Student: The target is NADH-ubiquinone oxidoreductase chain E: MIKEDILHKYPPEIENVLLILHEFQNSNPHHYLSENDLAMIAAYLNVPYSSIYGVVSYYSMFSLMPRGWHIIRVCNSPVCQMAESNAILSKLGCHLGIDPGATTADGAFTLETSECLGQCDSAPGMSIDEQYYGNLTAKKIETILQKYQDKIRGQGE

The starting design is a 63-residue minibinder: SPNDISEEEIKEAIELYKILKKKFNESEVLEILKEMLKKGYNKAFVFFLFVMFGLEEEFKKFQ

Where do they meet?

Tutor: On the target's helical residues I14, E15, V17, L18, S51, G54, V55, S57 and Y58, and its loop residues Y59, S60 and M61. The binder covers this largely hydrophobic patch with helix 3, helped by helices 1 and 4 and its opening loop. All structures and binding effects here are computed, not measured.

Student: The first candidate changes I to F at position 5 and A to V at position 44. Binder I5 rests on target Y59, and A44's backbone hydrogen-bonds to it. The predicted consequence?

Tutor: Decline, and a large one. No reliable pose emerges. Extra bulk may crowd target Y59, but neither mutation is isolated.

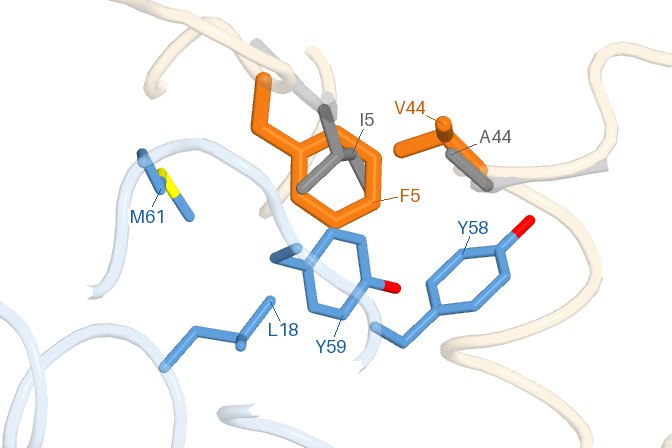
I to F at position 5 and A to V at position 44 near target Y59, with old side chains gray, new ones orange and target residues blue. Each close-up shows one of several predicted models, with close polar atoms joined by dashes; only those that persist from model to model count as bonds in the text.

Student: How would I to M at position 5 with M to D at position 52 change the interaction? I5 touches target Y59, and M52, in helix 3, touches target I14 and E15.

Tutor: It is predicted to weaken greatly, leaving the pose uncertain. A negative charge beside target I14 and E15 is a plausible cause.

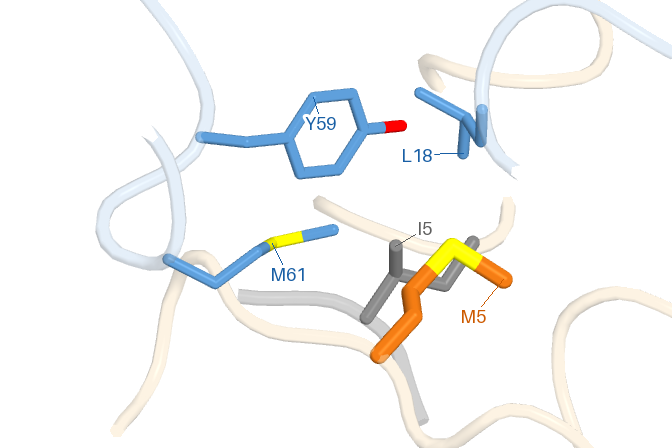
I to M at position 5, near target L18, Y59 and M61.

Student: In helix 3, F48 lies against target E15 and L18, and V51 against target I14 and V55. Would F to V at position 48 with V to M at position 51 tighten or loosen the grip?

Tutor: Loosen it sharply, in the prediction. Without a trustworthy pose, I can only infer that redistributing the bulk spoils the fit.

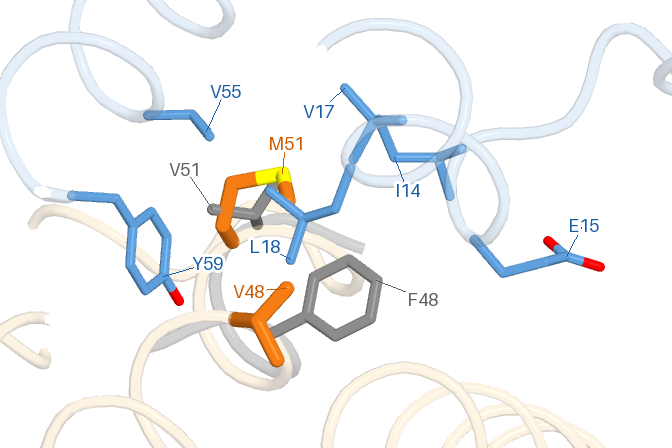
F to V at position 48 and V to M at position 51, near target I14, L18 and V55.

Student: Loop residue N3 touches target Y58 and pairs backbones with target S60. Quick check on N to R at position 3: gain, loss or wash?

Tutor: A predicted gain, so this becomes the parent, the design that further mutations build on. R3 keeps both contacts, while binder D4 loses its bond to target S60's backbone. Arginine may suit the aromatic ring, but the contacts don't explain the gain.

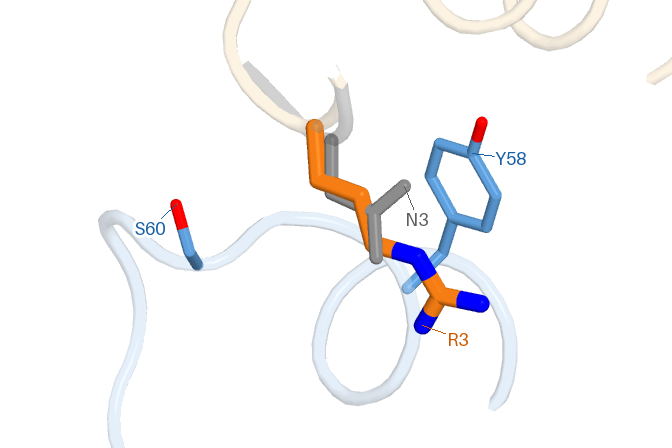
N to R at position 3, beside target Y58 and S60.

Student: Binder D4 hydrogen-bonds to target S60 and M61, and E56, in helix 4, to target S51. True or false: D to E at position 4 with E to N at position 56 changes binding very little.

Tutor: True, as modelled, and the parent stays. Both new residues only graze the target, suggesting those bonds contribute little here.

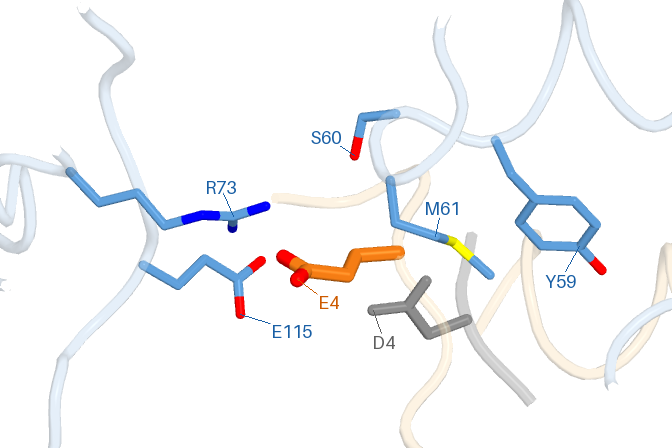
D to E at position 4, near target S60 and M61.

Student: In helix 3, F47 meets target V55, Y58 and Y59, and V51 meets target I14 and V55. Is F to I at position 47 with V to I at position 51 tolerated?

Tutor: No, much predicted affinity is lost. I51 keeps its partners, but I47 reaches only target Y58, and binder M52 loses target I14. The broad ring probably bridges a surface that isoleucine cannot, though either mutation could contribute.

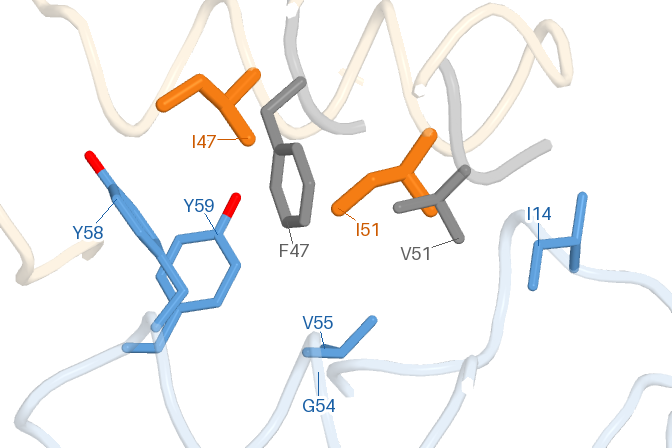
F to I at position 47 and V to I at position 51, near target I14, V55, Y58 and Y59.

Student: Take D to N at position 4 with I to V at position 14. D4 bonds to target S60 and M61, and the binder's I14, in helix 1, touches target E15. A verdict on the predicted effect?

Tutor: Improvement. Both mutations enter the parent. N4 only brushes the target loop, and V14 still touches target E15, so the contacts offer no clear reason.

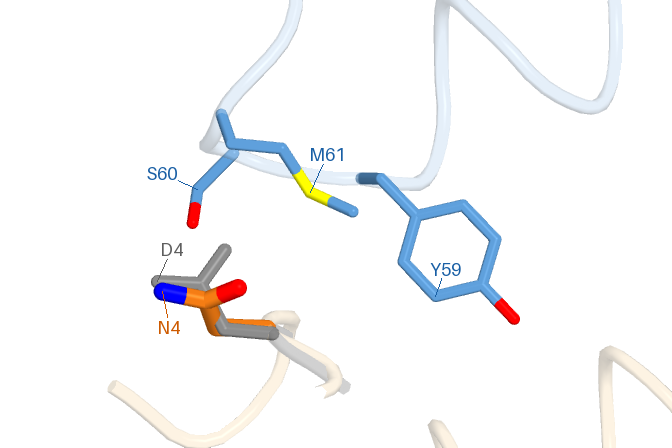
D to N at position 4, near target Y59, S60 and M61.

Student: I5 sits on target Y59, and F48 on target E15 and L18. What would I to M at position 5 with F to Y at position 48 do to the interaction?

Tutor: Weaken it greatly, by prediction. M5 still meets target Y59, while Y48 touches target V17 and L18 and hydrogen-bonds to target E15's backbone. Burying a hydroxyl may cost more than that bond repays, but the flexible methionine is also suspect.

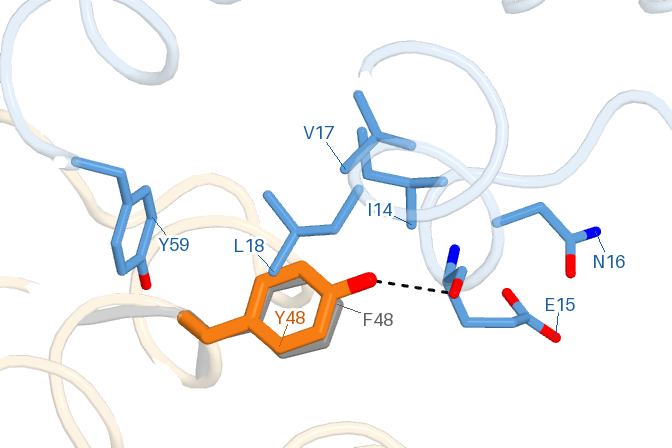
F to Y at position 48, near target E15, V17 and L18.

Student: R3 leans on target Y58 and bonds to target S60, while E7, in helix 1, has no steady contact. Does R to D at position 3 with E to K at position 7 tighten or loosen the grip?

Tutor: The modelled grip loosens. K7 makes no steady contact either. D3 bonds to target S60 but leaves Y58, and binder N4 gains bonds to the target loop. Covering the ring seems worth more than extra hydrogen bonds.

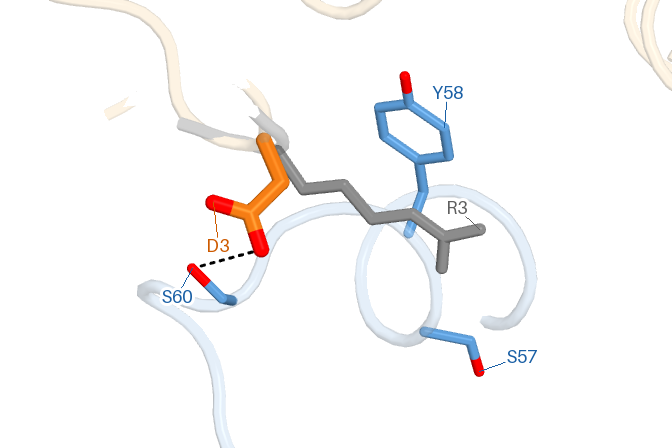
R to D at position 3, near target Y58 and S60.

Student: I10, in helix 1, presses on target L18. Is I to V at position 10 a gain, loss or wash?

Tutor: A predicted loss. Valine, one carbon smaller, hardly reaches that leucine, which probably weakens the hydrophobic contact.

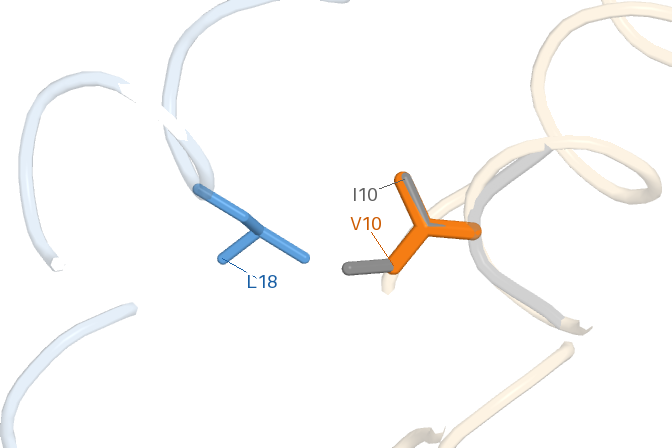
I to V at position 10 beside target L18, with the old binder laid onto the new pose.

Student: V51 nestles against target I14 and V55. True or false: V to M at position 51, alone, makes little difference.

Tutor: False; predicted binding deteriorates. M51 keeps both partners and adds target V17, and binder Y17 now touches target I14. Despite the added contacts, the longer side chain may fit this space poorly.

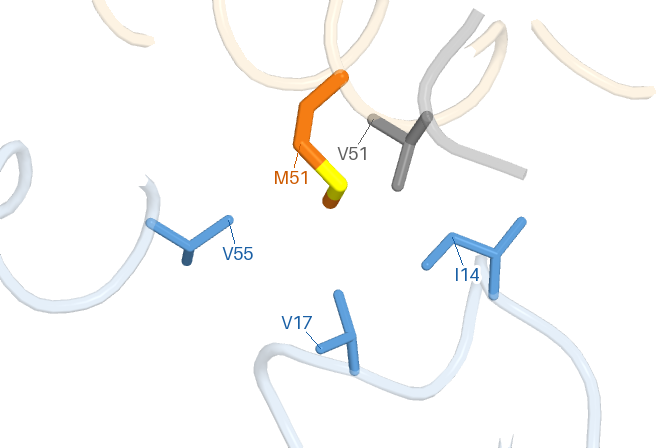
V to M at position 51, near target I14, V17 and V55.

Student: R3 contacts target Y58 and S60, and M52 covers target I14 and E15. Is R to L at position 3 with M to W at position 52 tolerated?

Tutor: No, computed affinity falls steeply, and no dependable pose appears. Tryptophan may be too bulky, although losing arginine could matter too.

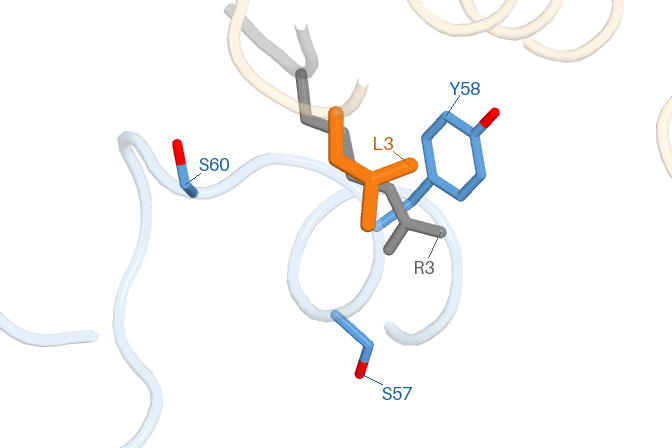
R to L at position 3, near target S57, Y58 and S60.

Student: Binder V14 touches target E15. How would V to M at position 14 affect the interaction?

Tutor: It is expected to weaken it. M14 only skims target E15, N16 and L19, while binder F48 loses target E15 and binder M52 loses target I14. The longer side chain may nudge helix 3 out of place.

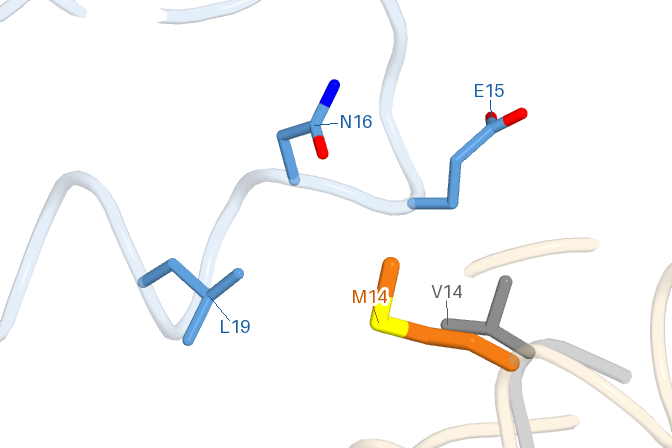
V to M at position 14, near target E15, N16 and L19.

Student: In this parent, I19 in helix 1 has no steady contact, and E56 just grazes target S51. Tighter or looser with I to K at position 19 and E to D at position 56?

Tutor: Tighter, as predicted, and both join the parent. D56 hydrogen-bonds to target S51, while K19 finds no lasting partner. The shorter acid may position its carboxylate better, but the credit can't be separated.

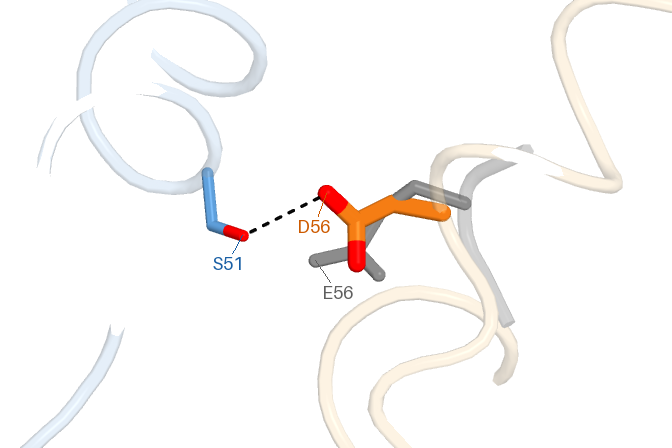
E to D at position 56, beside target S51.

Student: Binder E7 lacks a steady partner, and I10 rests on target L18. E to L at position 7 with I to Q at position 10: gain, loss or wash?

Tutor: A predicted wash, so the parent stays. L7 brushes target L19, and Q10 still lies against target L18. Given the valine result, reach may matter more here than strict hydrophobicity.

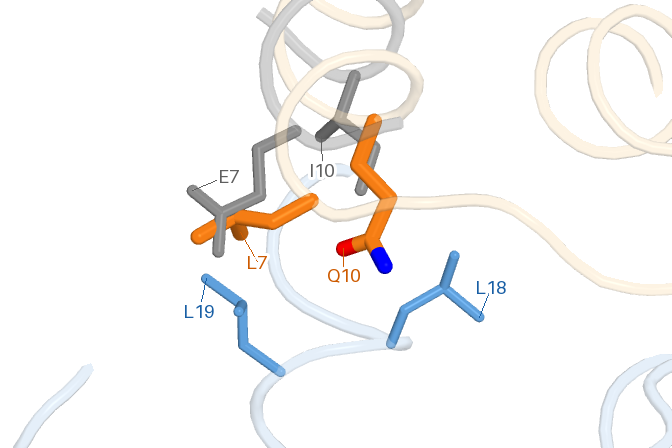
I to Q at position 10 and E to L at position 7, near target L18 and L19.

Student: N4 skims target Y59, S60 and M61, and K43, in helix 3, skims target Y58. True or false: N to D at position 4 with K to P at position 43 changes little.

Tutor: True in the prediction, and neither is kept. D4 regains a bond to target S60, and P43 only grazes target Y58. Again, that bond appears dispensable.

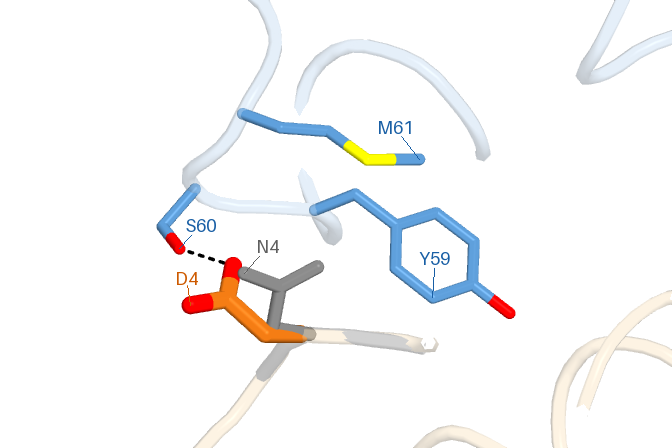
N to D at position 4, near target Y59, S60 and M61.

Student: I10 touches target L18, and F62, in helix 4, has no steady contact. Is I to Q at position 10 with F to Y at position 62 tolerated?

Tutor: Yes, with predicted affinity about unchanged, so the parent stands. Q10 holds target L18 and Y62 stays unengaged, which probably leaves the interface much as it is.

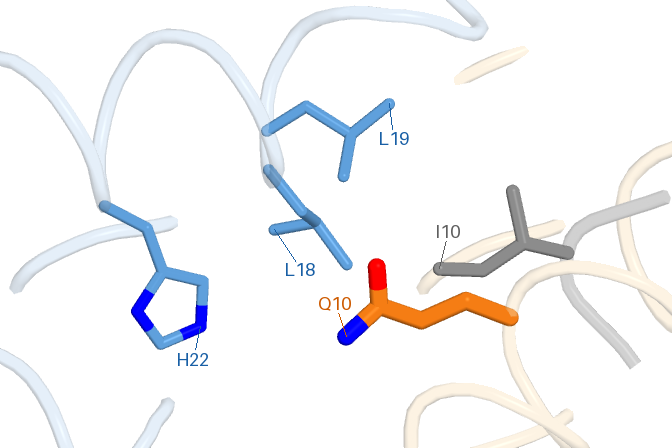
I to Q at position 10, near target L18, L19 and H22.

Student: Which design comes out best overall?

Tutor: This one, predicted to bind far better than the start: SPRNISEEEIKEAVELYKKLKKKFNESEVLEILKEMLKKGYNKAFVFFLFVMFGLDEEFKKFQ

It carries N to R at position 3, D to N at position 4, I to V at position 14, I to K at position 19 and E to D at position 56, and its interface is modelled with confidence.

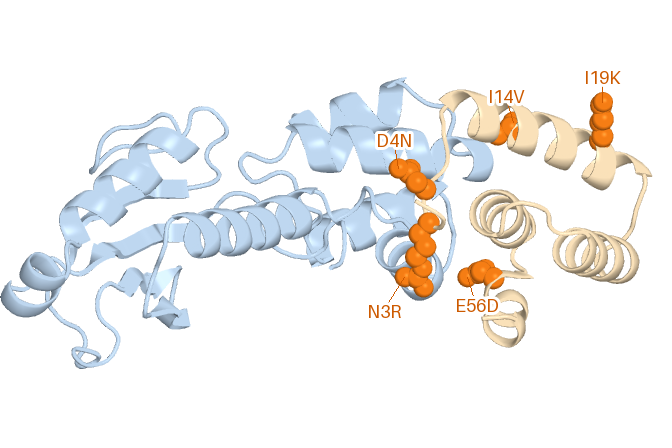
The final complex, with the target pale blue, the binder pale orange and side chains that differ from the start as orange spheres.

Student: So what does this target want from a binder?

Tutor: The predictions favor a closely fitted hydrophobic helix 3: phenylalanine at 47 against target V55, Y58 and Y59, phenylalanine at 48 against target E15, V17 and L18, and compact V51 and flexible M52 over target I14. The backbones of binder A44 and F48 hydrogen-bond to target Y59, while binder I5 covers that tyrosine and binder F59 covers target Y58.

Around that core, they favor arginine at 3 on target Y58, isoleucine or glutamine at 10 to reach target L18, a small branched residue at 14, and aspartate at 56 by target S51, though the gains at 14 and 56 come in paired mutations. Position 4 accepts several polar residues.

They disfavor valine at 10 and methionine at 14 or 51. Less certainly, since the evidence is paired, they disfavor replacing R3, I5, A44, M52 or either core phenylalanine, even where doing so adds a hydrogen bond.